The target was a DUF5629 domain-containing protein from Gammaproteobacteria: MSSETPLLIDELETADMLIIDDLHAWQFALNEALLDDADAAAEANQPFASEDILLTIDLVDGRTRRQWQFSYNQIMEAQRQPDGESWLLEGPHRLRCLSAIGGEDEDE

The starting design was a 71-residue minibinder: SYYLKKLLALMHQAFIMTYIQIIDMLEKMKKETNSKEIKKTIEEIMNKLDKIRKSFTEFIWDRYEEIARNQ

Computed backbone of the complex, before any changes:
Amino acid sequence: MSSETPLLIDELETADMLIIDDLHAWQFALNEALLDDADAAAEANQPFASEDILLTIDLVDGRTRRQWQFSYNQIMEAQRQPDGESWLLEGPHRLRCLSAIGGEDEDE
Amino acid sequence: SYYLKKLLALMHQAFIMTYIQIIDMLEKMKKETNSKEIKKTIEEIMNKLDKIRKSFTEFIWDRYEEIARNQ
């Protein structure tokens, strides 16, 4: 409930690869201008909400290109699943973030 | 390791970008030809490429997961 609750947006900022609905994305992008706006609001102790698209995910399913887009509000409302690895988004969609950072090797 | 996981992600992205470019070229060629036999051959090529793409994606992700989970 408090600031101790993990947030999907924090995982997205360090993610290298995404899985959505058990399909492997080959590219995703975060709207950096929107993140800057949210940071500015936080520095001013102001709440921030937006229906602008924060996350765009690209994949192929066979020869079909698929793209999903999620607004800032949708990302902030994502529910962490009991497995501790995935998130439930509106749609519904199940999203999993994978990161190269945080292993035993380089980044103690 | 950190660097190996990053390399796998970049290899997958580069491969899929190339796959998309080749599919786009083949779709254009198929649209421009009047030959039913050539259209059929193009479809067969695209199907083979999709099988290769699927196998490559599975290979990359299996290796990524293996490193992350220490199987």

In the starting model, two binder helices lay against the target's strands and loops. Helix 1 ran from target Ala100 and Asp16 across Met17 and Trp26 to Val60 and Arg65. Helix 2 returned from target Arg63 and Gly62, past His24, to a hydrophobic patch formed by Met17, Ile19 and Leu98. All structures and changes in binding came from computational prediction, with nothing measured experimentally. Each mutant was built on the running best, initially the starting design, and compared with it.

Ile16Trp replaced a helix 1 residue that rested against target Trp26 and Val60. The mutant was predicted to bind worse. Tryptophan kept both partners, but binder Gln13 and Met17 lost contact with target Trp26, and binder Ile20 with target Val60, suggesting that the bulky ring crowded out its neighbours.

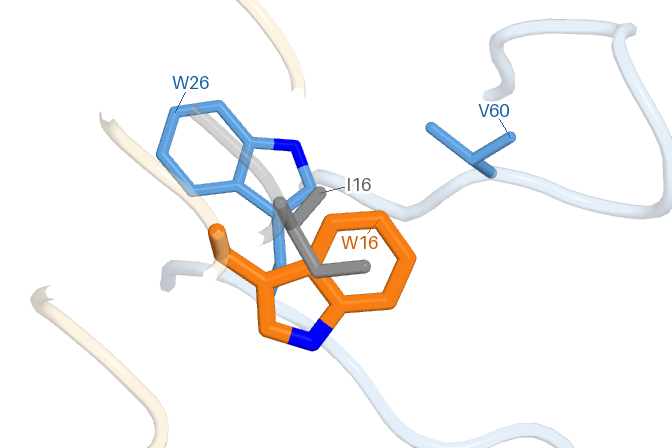
Ile16Trp beside target Trp26 and Val60, with the old side chain in gray, the new one in orange and target residues in blue. These views use one predicted model apiece and draw its polar contacts as dashes; the description keeps to bonds found in a majority of the models.

Arg53Gln removed a positive charge from helix 2, where the arginine lay on target Val60. Predicted binding was essentially unchanged, and the swap was not kept. Glutamine still reached Val60, so this contact apparently did not require the charge.

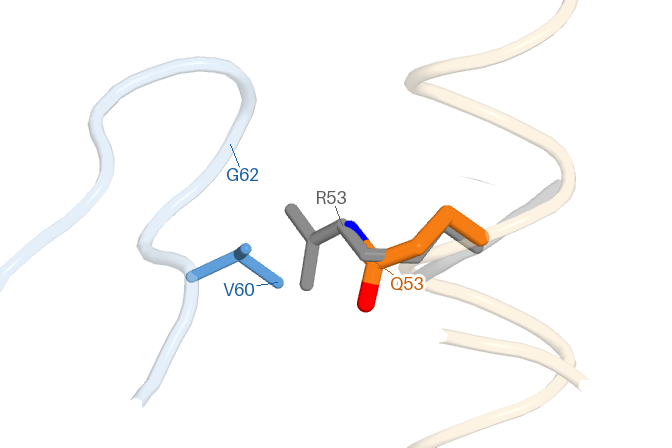
Arg53Gln with target Val60 and Gly62.

Gln13Phe put an aromatic ring at a helix 1 position touching target Trp26. The modelled interaction stayed about the same, and glutamine was retained. Phenylalanine met target Gln27 as well as Trp26, but the added nonpolar surface brought no evident advantage.

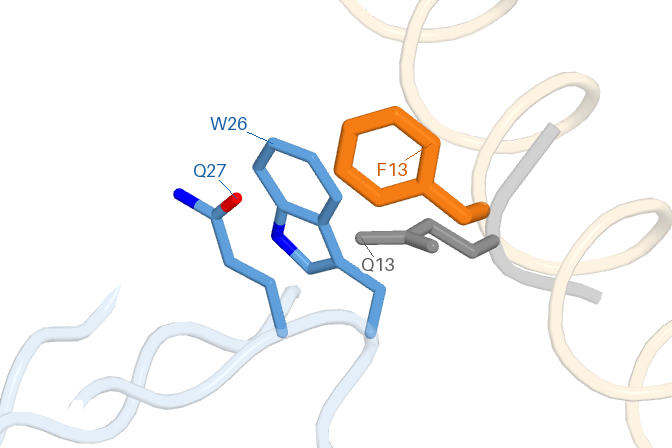
Gln13Phe with target Trp26 and Gln27.

Lys5Leu changed a residue near the start of helix 1 that leaned on target Ala100. This swap was predicted to strengthen binding and entered the running best. Leucine stayed on Ala100, while hydrogen bonds appeared from binder Tyr19 to the target Gly62 backbone and from binder Tyr64 to target Asp16. A hydrophobic side chain may have suited the alanine's nonpolar surface better than a charged one.

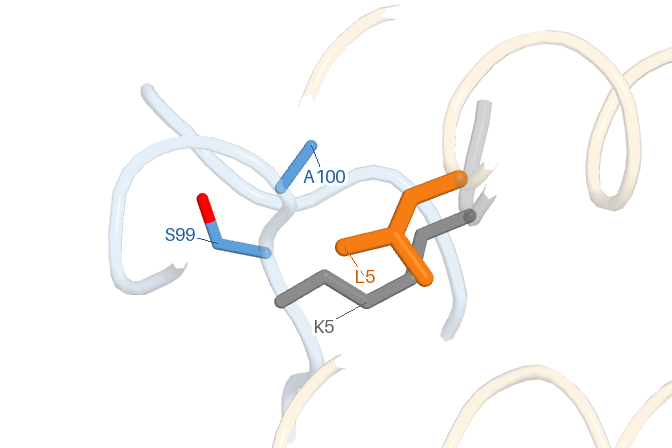
Lys5Leu with target Ser99 and Ala100.

Asn47Asp introduced a negative charge on helix 2, where asparagine only grazed target Arg63. The swap was predicted to be harmless but offered no gain, and was left out. Although an acid could in principle pair with that arginine, the aspartate made no lasting target contact.

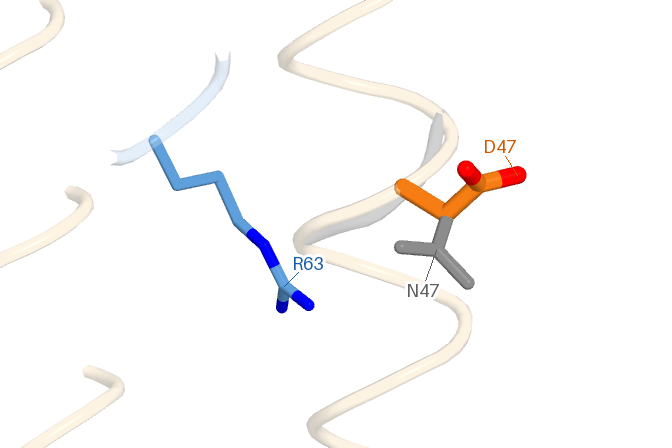
Asn47Asp with target Arg63.

Ile16Arg exchanged the isoleucine lying on target Trp26 and Val60 for a long, basic residue. Predicted binding was far weaker. The binder could not be placed reliably, leaving its new contacts unknown. A plausible cause was the cost of burying a charge against two hydrophobic side chains.

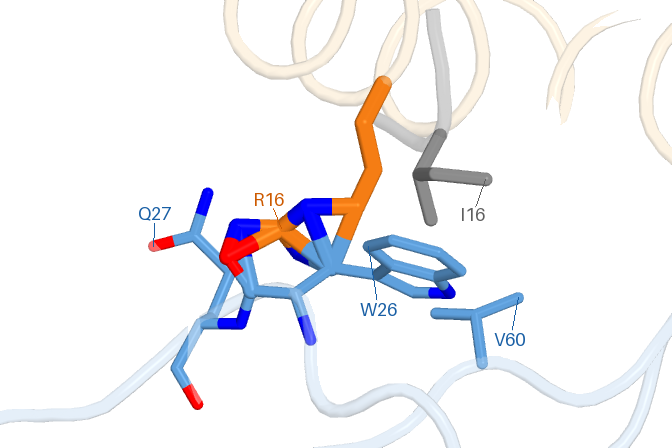
Ile16Arg with target Trp26, Gln27 and Val60.

Tyr19Asn shortened the helix 1 residue that hydrogen-bonded to the backbone of target Gly62. The modelled interaction got much weaker. Asparagine found no stable partner, and binder Ala9, His12 and Ile16 lost their respective contacts with target Met17, Trp26 and Val60. New links from binder Asn47 and Asp50 to target Arg63 did not compensate. The tyrosine's reach probably helped seat the whole helix.

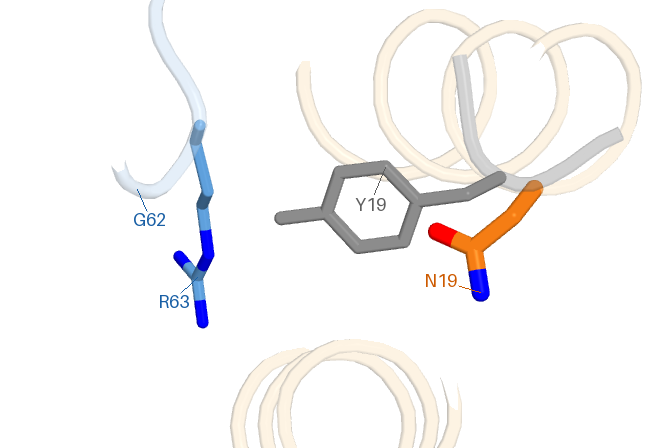
Tyr19Asn with target Gly62 and Arg63.

Met46Leu/Tyr64Phe altered two distant parts of helix 2. The methionine had lain against target Arg63, while the tyrosine had covered target Met17 and Leu98 and hydrogen-bonded to target Asp16 and the Ala100 backbone. The double mutant was predicted to bind better and became the running best. Leucine kept the Arg63 contact, and phenylalanine gave up the hydrogen bonds but touched target Met17, Leu98 and Ser99. Target Arg63 also gained a salt bridge from binder Glu27 and a hydrogen bond from binder Asn47, though the positive binder Lys30 came close. The hydroxyl seemed dispensable, but neither swap could be credited alone.

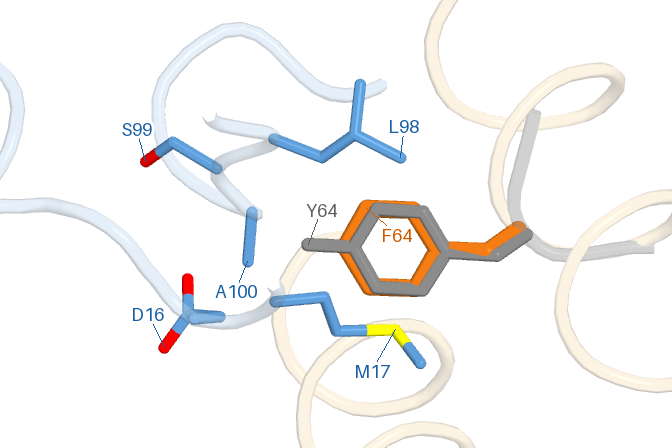
Tyr64Phe with target Asp16, Met17, Leu98, Ser99 and Ala100.

Leu46Val trimmed the newly installed leucine beside target Arg63. This was predicted to be very harmful. Valine still touched the arginine, but binder Ile23 no longer did. Its shorter, beta-branched side chain, less suited to helices than leucine or methionine, may have disturbed local packing, although the contacts hardly explained so large an effect.

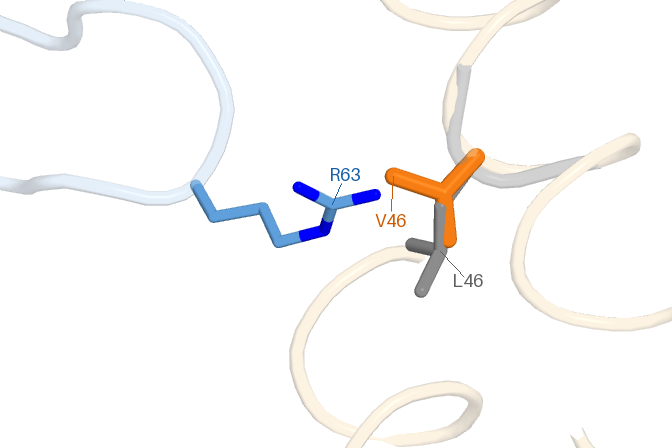
Leu46Val with target Arg63.

Trp61Thr placed a small polar residue on helix 2, where tryptophan had spanned target Met17, Leu18, Ile19, His24 and Leu98. The mutant was predicted to bind far worse. Threonine kept only His24 and added a hydrogen bond to target Trp26. The binder shifted, and its Gln13 and Ile16 came off that tryptophan. Vacating the hydrophobic patch had probably removed an anchor.

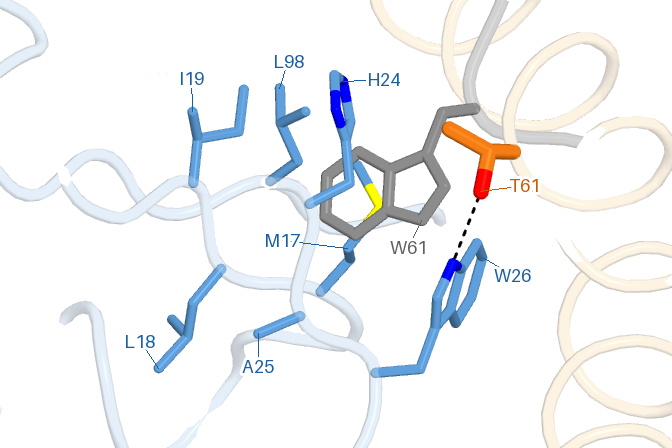
Trp61Thr with target Met17, Leu18, Ile19, His24, Trp26 and Leu98.

Trp61Phe replaced the same tryptophan, on the patch around target Met17 and Ile19, with a single ring. The modelled interaction got stronger, and the swap was carried forward. Phenylalanine retained every partner except target Leu18, while binder Phe64 gained contact with target Ala100 and binder Glu65 with target Leu98. The smaller aromatic likely still filled the site while letting the helix settle closer.

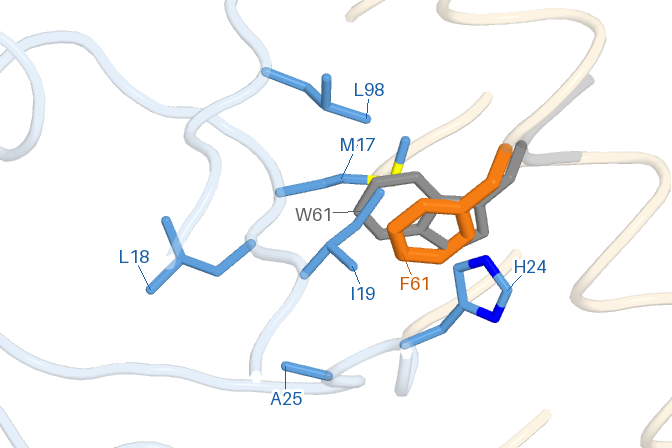
Trp61Phe with target Met17, Leu18, Ile19, His24 and Leu98.

Glu58Ser removed a helix 2 acid that just brushed target His24. Little changed in predicted binding, so the running best stood. Serine made no persistent target contact, consistent with a peripheral position.

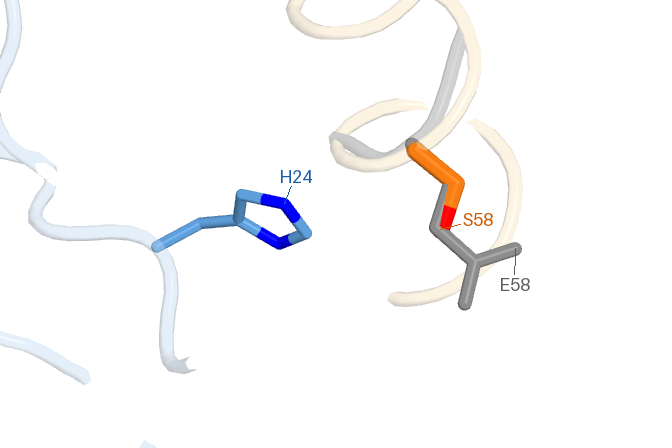
Glu58Ser with target His24.

Ile16Val/Arg53Val shortened two residues that touched target Val60, the isoleucine also meeting target Trp26. Together the swaps were predicted to be neutral, and neither was adopted. Binder Val16 held both contacts, whereas Val53 had no steady partner. Position 16 thus seemed to accept a slightly smaller aliphatic residue, and the contact from position 53 appeared expendable.

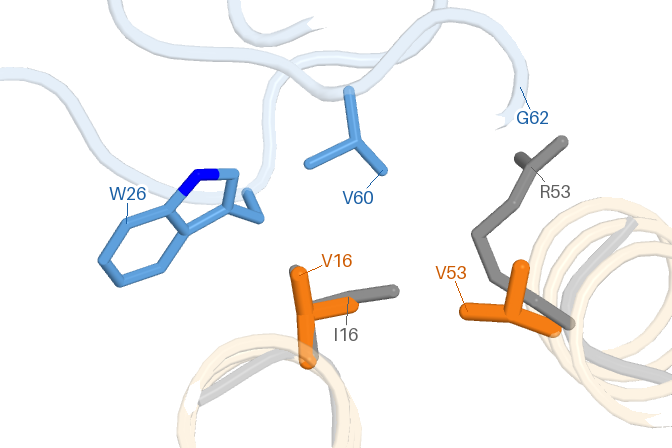
Ile16Val/Arg53Val with target Trp26, Val60 and Gly62.

Phe64Leu substituted an aliphatic side chain for the ring contacting target Asp16, Met17, Leu98, Ser99 and Ala100. The swap was predicted to weaken binding greatly. Leucine reached only Met17, and binder Gln71 lost its hydrogen bond to the target Ala100 backbone. Hydrophobicity alone was apparently insufficient without the breadth of a ring.

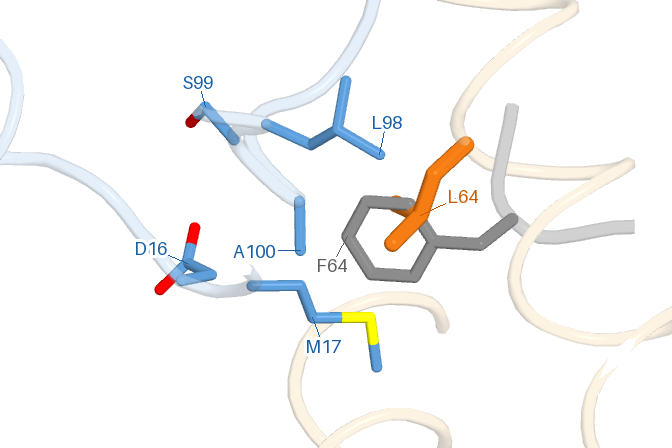
Phe64Leu with target Asp16, Met17, Leu98, Ser99 and Ala100.

Asp24Glu/Arg53Asn lengthened the helix 1 acid that formed a salt bridge with target Arg65 and shortened the residue on target Val60. Predicted binding was much weaker. No dependable arrangement of the complex emerged. Since position 53 had tolerated glutamine and valine, altered salt-bridge geometry was a possible cause, but asparagine also favors helices poorly, and the effects could not be separated.

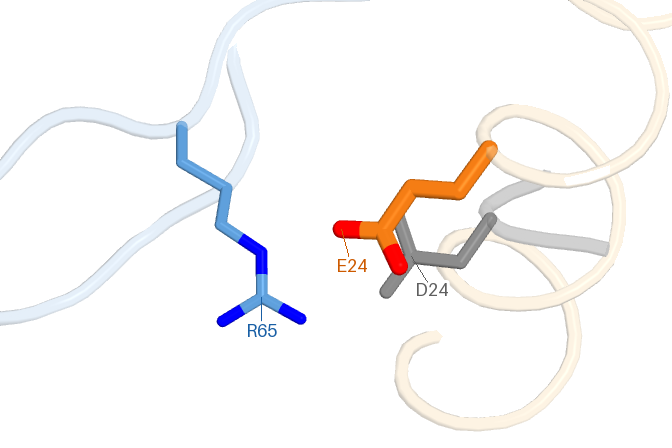
Asp24Glu with target Arg65.

Glu65Trp/Gln71Trp added large rings toward the binder's C terminus. The glutamate had formed a salt bridge with target Arg96, touched target Leu98 and sat near the like-charged target Glu85, while the glutamine had bonded to the target Ala100 backbone. This mutant was predicted to bind worse. Binder Trp65 lay against target Glu85 and Leu98, Trp71 only skimmed target Gly102 and Asp105, and binder Phe61 lost target Leu98. The new packing presumably failed to repay the lost interactions, though either swap could have been responsible.

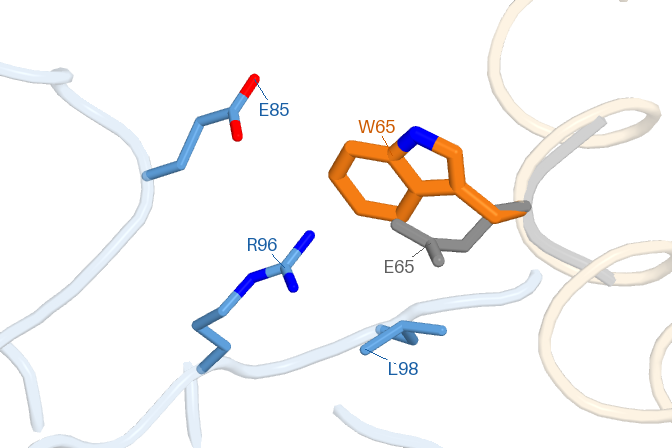
Glu65Trp with target Glu85, Arg96 and Leu98.

Arg53Glu reversed the charge of the residue resting on target Val60. The modelled interaction became far weaker. Glutamate instead hydrogen-bonded to the target Gly62 backbone, and binder Gln13 lost a hydrogen bond to target Gln27. Given the tolerance for glutamine, the negative charge, perhaps through its proximity to binder Asp50, was a likelier cause than the loss of arginine.

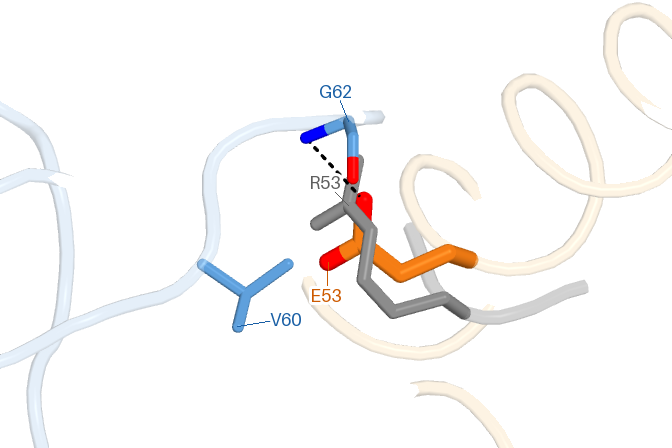
Arg53Glu with target Val60 and Gly62.

The overall best design, Lys5Leu/Met46Leu/Trp61Phe/Tyr64Phe, had a confidently modelled interface and was predicted to bind far better than the starting design: SYYLLKLLALMHQAFIMTYIQIIDMLEKMKKETNSKEIKKTIEEILNKLDKIRKSFTEFIFDRFEEIARNQ

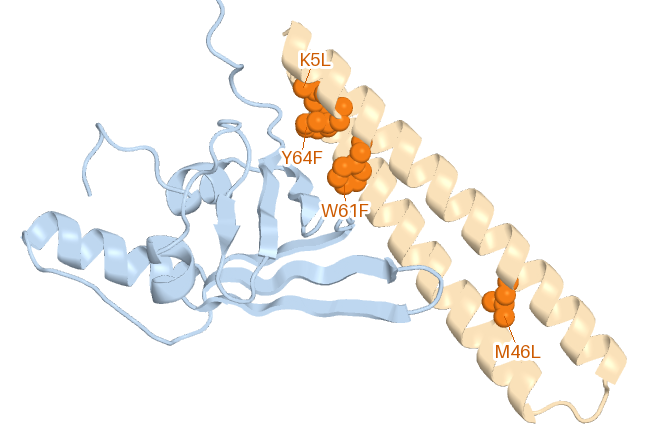
The final complex, with the target in pale blue, the binder in pale orange and the side chains changed by Lys5Leu/Met46Leu/Trp61Phe/Tyr64Phe as orange spheres.

Overall, the predictions favored aromatic rings at binder positions 61 and 64, over the target patch around Met17 and Leu98. Phenylalanine served at both, whereas threonine at 61 and leucine at 64 covered too little. On helix 1 they favored leucine at 5 against target Ala100, a compact aliphatic residue at 16 against target Trp26 and Val60, and tyrosine at 19 to reach the target Gly62 backbone. Tryptophan or arginine at 16 and asparagine at 19 were disfavored. On helix 2, position 46 beside target Arg63 suited leucine or methionine, but not valine.

Around this core, the best model paired binder Lys6 with target Asp16, binder Asp24 with target Arg65, binder Glu27 and Glu43 with target Arg63, and binder Glu65 with target Arg96, although none of these binder residues was swapped alone. Positions 13, 47 and 58 tolerated the swaps tried, and position 53 accepted glutamine or, in a double mutant, valine. The predictions favored preserving the surrounding salt bridges and avoiding a negative charge at position 53.